# Editing a nanobody against a Streptomyces STAS domain protein

Target, a STAS domain-containing protein from Streptomyces: MGTRIALSPGGRAATLTVDSDIDDRARPGIESAAARLPFTVRYLTLDLARVDFVDSSLLHVLRTVDLSVSGRGGLLRVRGLRPQPSRLLTLAADLWPEARWQAYAATAGSN

Starting nanobody: DVQLVESGGGLVQPGGSLRLSCAASESIESILLMAWYRQGPGEQRELVAVITSNSKTHYADSVKGRFTISRDNAKNMVYLLMSNLRPEDTAVYYCNRLNSRPWGQGTQVTVSS

This is the structural model for those sequences.
């Protein structure tokens, strides 16, 4: 149940909505949904507004999905970080300041 | 799944020190993050310290300067050296791969007041 895709009318943007915890069980479904996106998708939003709990699987998911989208010249952004997922990304940004963790946390609009 | 077993807790006076140990059932060399958490009576579990596979660290503000996390890949061990202990450090301490379920049994630290 936990992952849905919505495409824009022109097929250039997509929103991938996660409606479950992000852990090892959820990870394959999220990555598979991103891999099935039409190659025309250039702007992907990962919507986490309904996600209360994440473990380190969130970091793996973001890396895999970002690589897929950026490999086609596209952009990934994150929307709707709840407090616990936001704290995990802030921790990741502190540990790996050269990676994109800070960018995801900043663009998600935290509120 | 990698099983993690916490040990080294006990009763200690304020200002004392303890070293907690986390024994892993498999190699920890490639595990991205290892962490210590704690849960005091009636409280939510909170992150205490994190160490990465290349030994970068992060500490909660409440323990910074007093606690040191370290790892020994050859022994498959992660440690938490706790110094200058305070009564508010009393908690069950857990070793984990960052919010990974299920949680271990933990090890009790009690700082007498």
């Amino acid at each position: 149940m936990g992952t849905r895709i919505a495409l824009s009318p022109g097929g250039r943007a997509a929103t991938l909505t996660v409606d479950s915890d992000i852990d090892d069980r959820a990870r394959p479904g999220i990555e598979s949904a991103a891999a099935r996106l039409p190659f025309t998708v250039r702007y992907l939003t990962l919507d986490l507004a309904r996600v209360d709990f994440v473990d380190s699987s969130l970091l793996h998911v973001l890396r895999t999905v970002d690589l897929s989208v950026s490999g086609r010249g596209g952009l990934l952004r994150v929307r709707g970080l709840r407090p616990q997922p936001s704290r995990l990304l802030t921790l990741a940004a502190d540990l790996w300041p050269e990676a994109r963790w800070q960018a995801y946390a900043a663009t998600a609009g935290s509120n | 799944d990698v099983q993690l077993v916490e040990s080294g807790g006990g009763l200690v006076q304020p200002g004392g020190s303890l070293r907690l140990s986390c024994a892993a059932s498999e190699s920890i060399e490639s595990i991205l993050l290892m962490a210590w958490y704690r849960q005091g009576p009636g409280e939510q579990r909170e992150l205490v310290a994190v160490i990465t596979s290349n030994s970068k660290t992060h500490y909660a503000d409440s323990v910074k300067g007093r606690f040191t996390i370290s790892r020994d890949n050859a022994k498959n061990m992660v440690y938490l050296l706790m110094s200058n202990l305070r009564p508010e450090d009393t908690a069950v301490y857990y070793c984990n791969r960052l919010n990974s379920r299920p949680w271990g049994q933990g090890t009790q630290v009690t700082v007498s007041s």

The target site combines helical residues, including Ser56, Leu59, His60, Leu88, Leu91 and Leu95, with loop residues such as Asp24, Phe53, Asp55 and Trp96. All structures and effects on binding here are computed, not measured.

Each variant edits the best design so far, called the template, and is compared with it. Residues are the nanobody's unless marked as the target's, and numbering is sequential rather than by an antibody scheme. The CDRs are the nanobody's binding loops.

## Lysine 56 to methionine, leucine 98 to glycine

Problem: What do these CDR2 and CDR3 edits do together?

Solution: Predicted affinity falls sharply, and no reliable pose emerges. In the template, Lys56 hydrogen-bonds to the backbone of target Leu95, and Leu98 rests against target Ser56, Leu88 and Leu91. Methionine cannot donate that bond and glycine has no side chain, so either edit could be responsible.

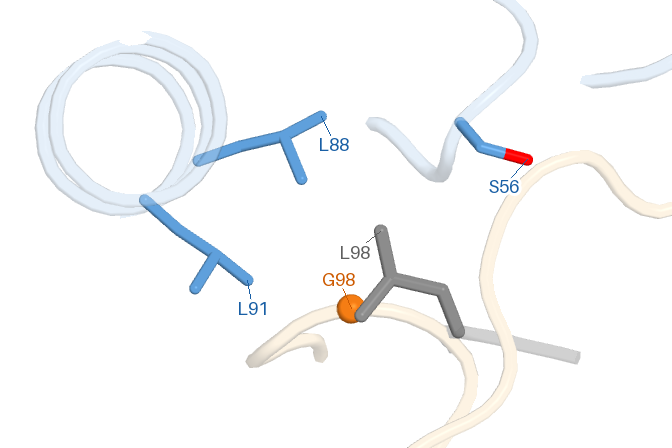
Leucine 98 to glycine beside target Ser56, Leu88 and Leu91, with old side chains gray, new ones orange and target residues blue. The close-ups each come from a single predicted structure, whose polar contacts are dashed; the text counts only contacts that most of the models share.

## Arginine 101 to histidine

Problem: Can histidine replace this CDR3 arginine?

Solution: The variant scores far below the template and cannot be placed confidently. Arg101 forms a salt bridge with target Asp21 and touches target Phe53. Histidine, shorter and mostly neutral, may be unable to do the same.

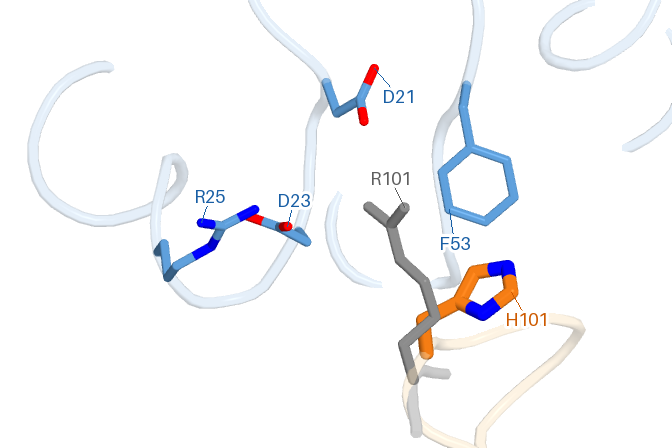
Arginine 101 to histidine near target Asp21, Asp23, Arg25 and Phe53.

## Asparagine 54 to isoleucine, leucine 98 to tyrosine

Problem: How does this CDR2 and CDR3 pair fare?

Solution: It gives a predicted gain and becomes the template. Asn54 has no lasting contact, whereas Ile54 reaches target Trp96. Tyr98 still covers target Leu88 and Leu91, and both it and Arg97 gain backbone hydrogen bonds with target Ser56. These additions may outweigh the hydrogen bonds that Lys56 and His58 lose, though neither edit is tested alone.

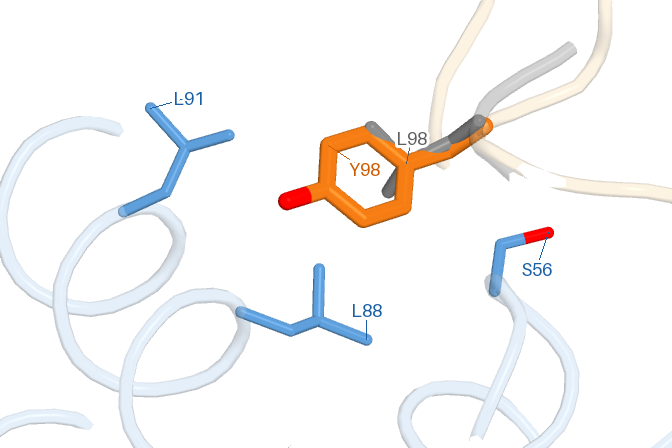
Leucine 98 to tyrosine beside target Ser56, Leu88 and Leu91.

## Threonine 52 to isoleucine, histidine 58 to glutamate

Problem: How does CDR2 take these edits?

Solution: The predicted loss is large, with no dependable pose. Thr52 sits against target Leu95 and Trp96, and His58 against target Leu91. Isoleucine may crowd its spot, or glutamate may be repelled by nearby target Asp94.

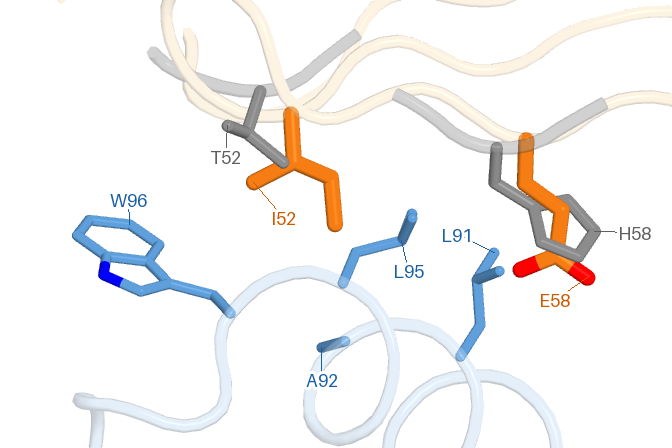
Threonine 52 to isoleucine and histidine 58 to glutamate near target Leu91, Ala92, Leu95 and Trp96.

## Leucine 33 to glycine, tyrosine 98 to arginine

Problem: What follows from changing CDR1 and CDR3 this way?

Solution: The variant badly underperforms in silico, and its placement is uncertain. Glycine removes the side chain that meets target Leu59 and Trp96, while arginine brings charge to target Leu88 and Leu91. Both plausibly spoil hydrophobic packing.

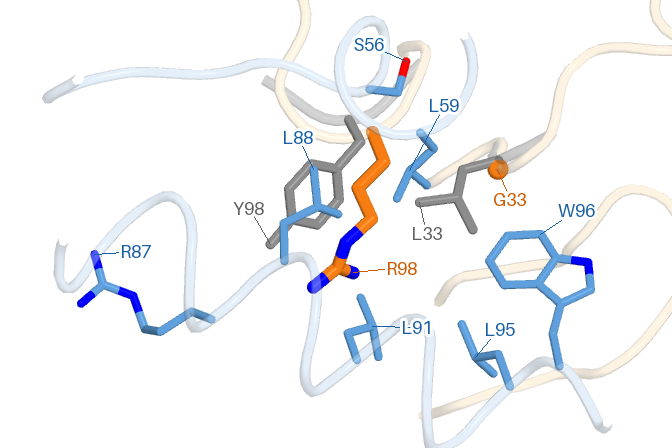
Leucine 33 to glycine and tyrosine 98 to arginine, laid onto the template's pose near target Leu59, Leu88, Leu91 and Trp96.

## Leucine 33 to isoleucine, isoleucine 54 to valine

Problem: Do these conservative swaps matter?

Solution: Predicted affinity holds level, and the template stays. Ile33 keeps target Leu59 and Trp96 and adds target Leu95, while the shorter Val54 loses target Trp96. The effects may cancel, or both may be small.

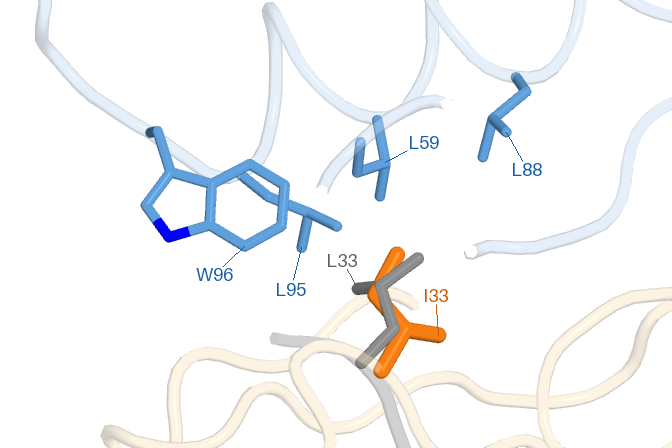
Leucine 33 to isoleucine among target Leu59, Leu88, Leu95 and Trp96.

## Isoleucine 31 to tyrosine, serine 100 to arginine

Problem: What do larger side chains do here in CDR1 and CDR3?

Solution: The variant scores about even and is not kept. Ile31 only grazes target His60, and Tyr31 finds no stable partner. Ser100 touches target Asp55, while Arg100 forms salt bridges with it and target Asp24. However, Arg97 loses its own bridge to that Asp24, suggesting a trade between the arginines.

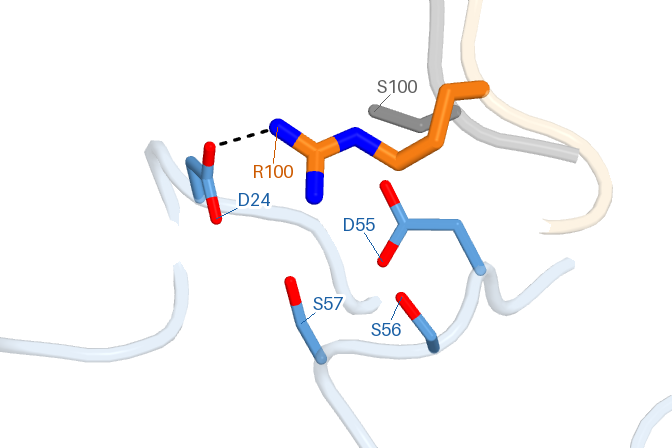
Serine 100 to arginine near target Asp24, Asp55, Ser56 and Ser57.

## Serine 100 to histidine

Problem: How does histidine do at this position?

Solution: It is predicted to boost binding and joins the template. His100 keeps serine's contact with target Asp55 and adds hydrogen bonds to target Asp55 and Ser56, without costing Arg97 its salt bridge. That probably explains the gain, although Leu32 and Ile54 lose some packing.

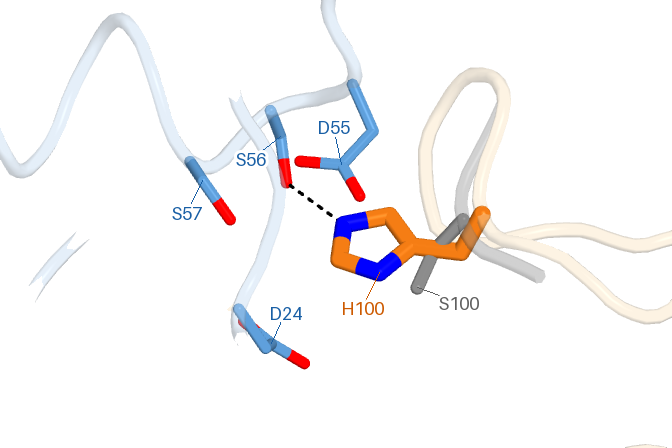
Serine 100 to histidine near target Asp24, Asp55, Ser56 and Ser57.

## Histidine 58 to asparagine, histidine 100 to arginine

Problem: What happens when both histidines are replaced?

Solution: Predicted affinity falls. Asn58 matches histidine's contact with target Leu91 and its hydrogen bond to target Asp94, so suspicion rests on Arg100. It bridges target Asp24 and Asp55 but gives up the hydrogen bond to target Ser56, and Arg97 again loses its salt bridge.

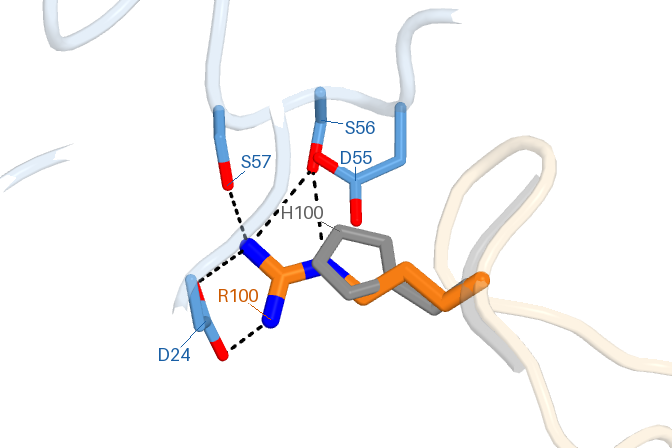
Histidine 100 to arginine near target Asp24, Asp55, Ser56 and Ser57.

## Leucine 33 to alanine, tyrosine 98 to glycine

Problem: What is the effect of shrinking both residues?

Solution: Predicted affinity drops steeply, and the pose is unresolved. Alanine and glycine are probably too small to cover the target's nonpolar surface, where Leu33 meets Leu59 and Trp96 and Tyr98 meets Leu88 and Leu91.

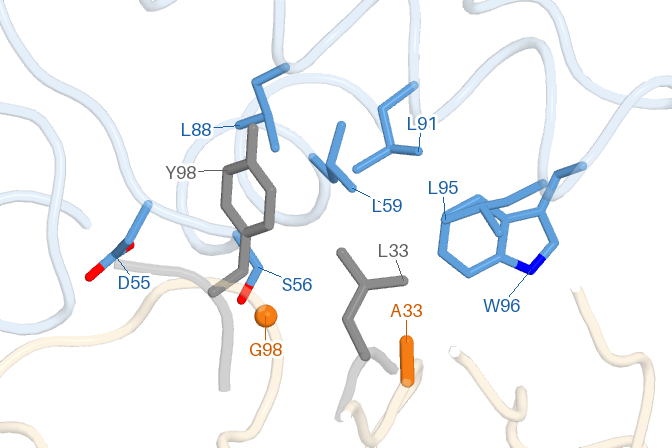
Leucine 33 to alanine and tyrosine 98 to glycine near target Leu59, Leu88, Leu91 and Trp96.

## Threonine 52 to leucine

Problem: How does leucine alone fare in this CDR2 position?

Solution: It brings a large predicted loss. Leu52 keeps target Leu95 and Trp96 and adds target Ala92, but Leu33 loses target Trp96, Tyr98 loses target Leu91 and Asn99 loses target Asp55. The extra bulk seems to push other residues off their partners.

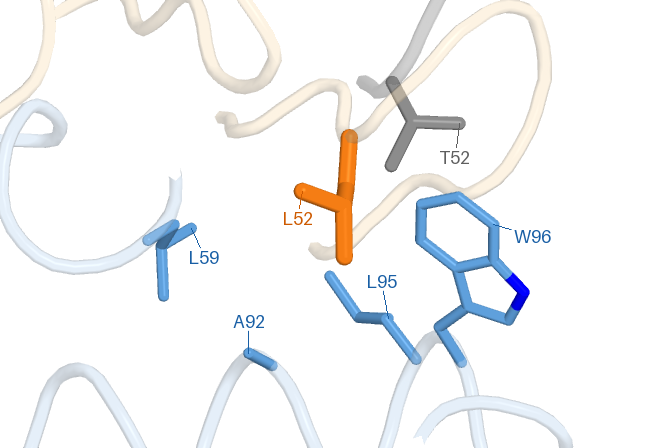
Threonine 52 to leucine among target Leu59, Ala92, Leu95 and Trp96.

## Leucine 32 to isoleucine, threonine 52 to serine

Problem: What do these modest CDR1 and CDR2 edits do?

Solution: The variant outperforms the template in silico and replaces it. Leu32 touches target His60, while Ile32 also reaches target Leu59 and Trp96. Ser52 keeps threonine's partners, and Val50, Ile54 and Lys56 regain packing. A closer fit is plausible, but the credit cannot be divided. Arg101 loses its bridge to target Asp21, so that bridge appears dispensable here.

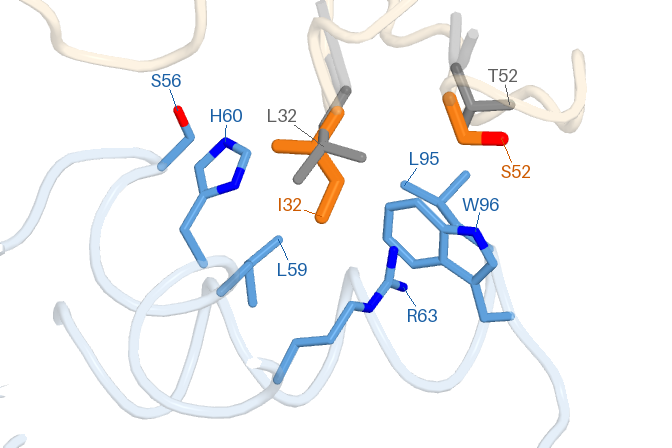
Leucine 32 to isoleucine and threonine 52 to serine near target Leu59, His60, Leu95 and Trp96.

## Valine 50 to leucine, arginine 97 to tyrosine

Problem: How does this CDR2 and CDR3 combination compare?

Solution: It scores below the template. Leu50 extends from target Leu91 to Leu95. Tyr97 keeps the backbone bond to target Ser56 but cannot form a salt bridge with target Asp24, which now lies near the nanobody's like-charged Asp1. The poorer charge pairing may be the cost.

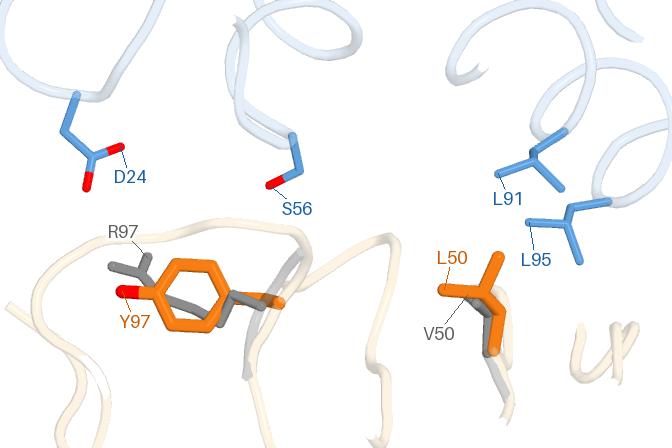
Valine 50 to leucine and arginine 97 to tyrosine near target Asp24, Ser56, Leu91 and Leu95.

## Asparagine 99 to tyrosine, histidine 100 to lysine

Problem: What comes of editing these CDR3 neighbors?

Solution: The pair is predicted to diminish binding greatly. Tyr99 keeps target Phe53 but loses target Asp55. Lys100 bridges target Asp24 and Asp55 and hydrogen-bonds to target Ser57 instead of Ser56. Arg97 loses its salt bridge, as with Arg100, though Tyr99 may share the blame.

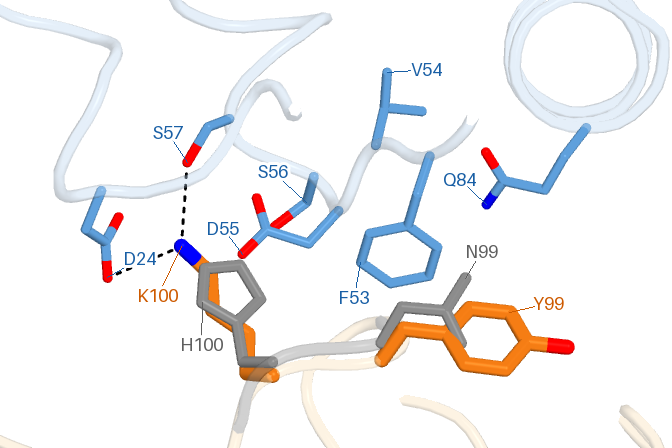
Asparagine 99 to tyrosine and histidine 100 to lysine near target Asp24, Phe53, Asp55, Ser56 and Ser57.

## Leucine 33 to tyrosine, tyrosine 98 to glutamate

Problem: How do a ring in CDR1 and an acid in CDR3 fare?

Solution: Predicted affinity falls. Tyr33 shifts from target Leu59 and Trp96 to Leu91 and Leu95, and Ile32 loses target Leu59 and His60. Glu98 adds a hydrogen bond to target Ser56 but leaves target Leu88 and Leu91. The new polar contacts apparently do not repay the lost packing.

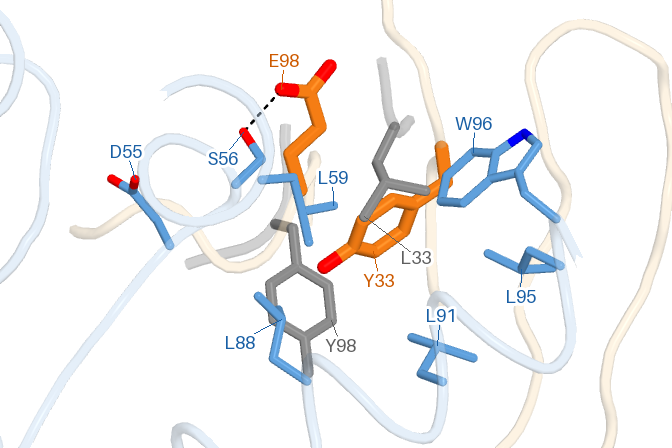
Leucine 33 to tyrosine and tyrosine 98 to glutamate near target Ser56, Leu59, Leu88, Leu91 and Trp96.

## Leucine 33 to isoleucine, lysine 56 to arginine

Problem: What do these like-for-like edits change?

Solution: Predicted binding is essentially unchanged, so the template stands. Ile33 again adds target Leu95. Arg56 keeps lysine's contact with that leucine, touches target Pro97 and hydrogen-bonds to the backbone of target Asp94. His100 loses its bond to the backbone of target Ser56, perhaps offsetting these additions.

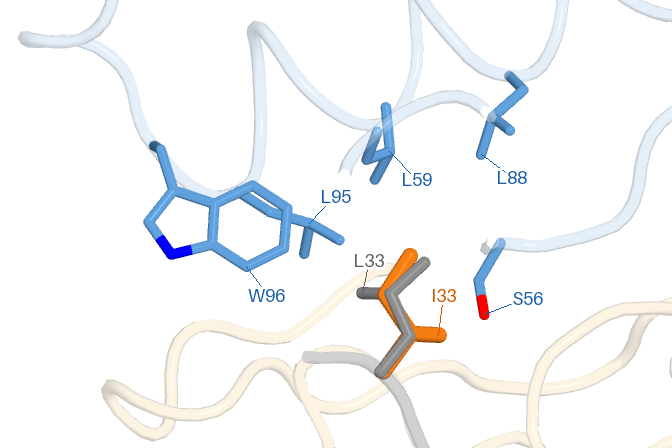
Leucine 33 to isoleucine among target Ser56, Leu59, Leu88, Leu95 and Trp96.

## Serine 30 to glutamate, histidine 100 to leucine

Problem: What does this CDR1 and CDR3 pair do?

Solution: The variant scores far below the template. Ser30 has no regular partner, and Glu30 only brushes target His60. Leu100 touches target Asp55 but cannot make histidine's hydrogen bonds to it or to target Ser56, the likelier cause. Leu33 and Ser52 also lose target Trp96.

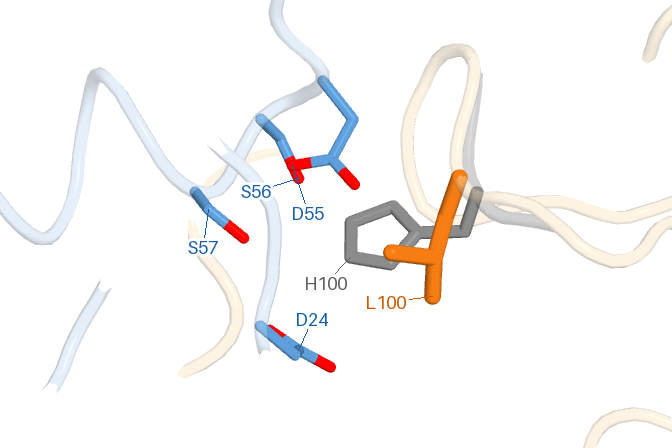
Histidine 100 to leucine near target Asp24, Asp55, Ser56 and Ser57.

## Serine 52 to phenylalanine

Problem: How does an aromatic ring do here?

Solution: Predicted affinity falls sharply. Phe52 adds target Leu59, Leu91 and Ala92 to serine's partners, yet Leu33 loses target Trp96 and Tyr98 loses target Leu91. The same losses accompany Leu52, again suggesting crowding.

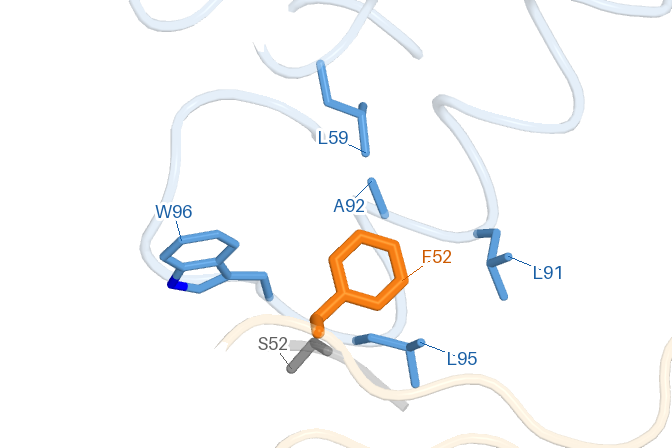
Serine 52 to phenylalanine among target Leu59, Leu91, Ala92, Leu95 and Trp96.

## The resulting design

The best design carries leucine 32 to isoleucine, threonine 52 to serine, asparagine 54 to isoleucine, leucine 98 to tyrosine and serine 100 to histidine. Its predicted affinity is far above that of the start, and its interface is modelled with confidence.

Final sequence: DVQLVESGGGLVQPGGSLRLSCAASESIESIILMAWYRQGPGEQRELVAVISSISKTHYADSVKGRFTISRDNAKNMVYLLMSNLRPEDTAVYYCNRYNHRPWGQGTQVTVSS

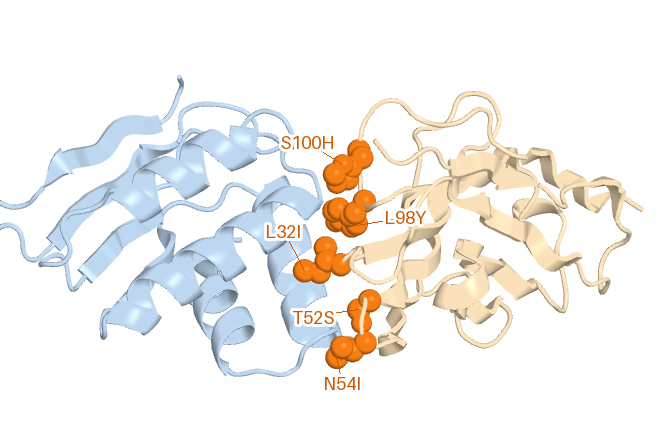
The final complex, with the target pale blue, the nanobody pale orange and changed side chains as orange spheres.

## What this target wants from a binder

The predictions favor nonpolar cover for the target's hydrophobic patch. Ile32 and leucine or isoleucine at 33 meet target Leu59 and Trp96, while Tyr98 covers target Leu88 and Leu91. Val50, Ile54, Lys56 and His58 complete this face. Position 52, against target Leu95 and Trp96, does best with a small side chain such as serine.

At the polar edge, the predictions favor Arg97 paired with target Asp24, Asn99 against target Phe53 and Asp55, and His100 hydrogen-bonded to target Asp55 and Ser56. Positions 97 and 98 also bond to that serine through the backbone.

The clearest things to avoid are bulk at 52 and histidine at 101. Paired edits also argue against tiny residues at 33 or 98, charge at 98, and replacing His100 with leucine or with a long cation that may compete with Arg97. An added contact seems to help only when the existing anchors stay in place.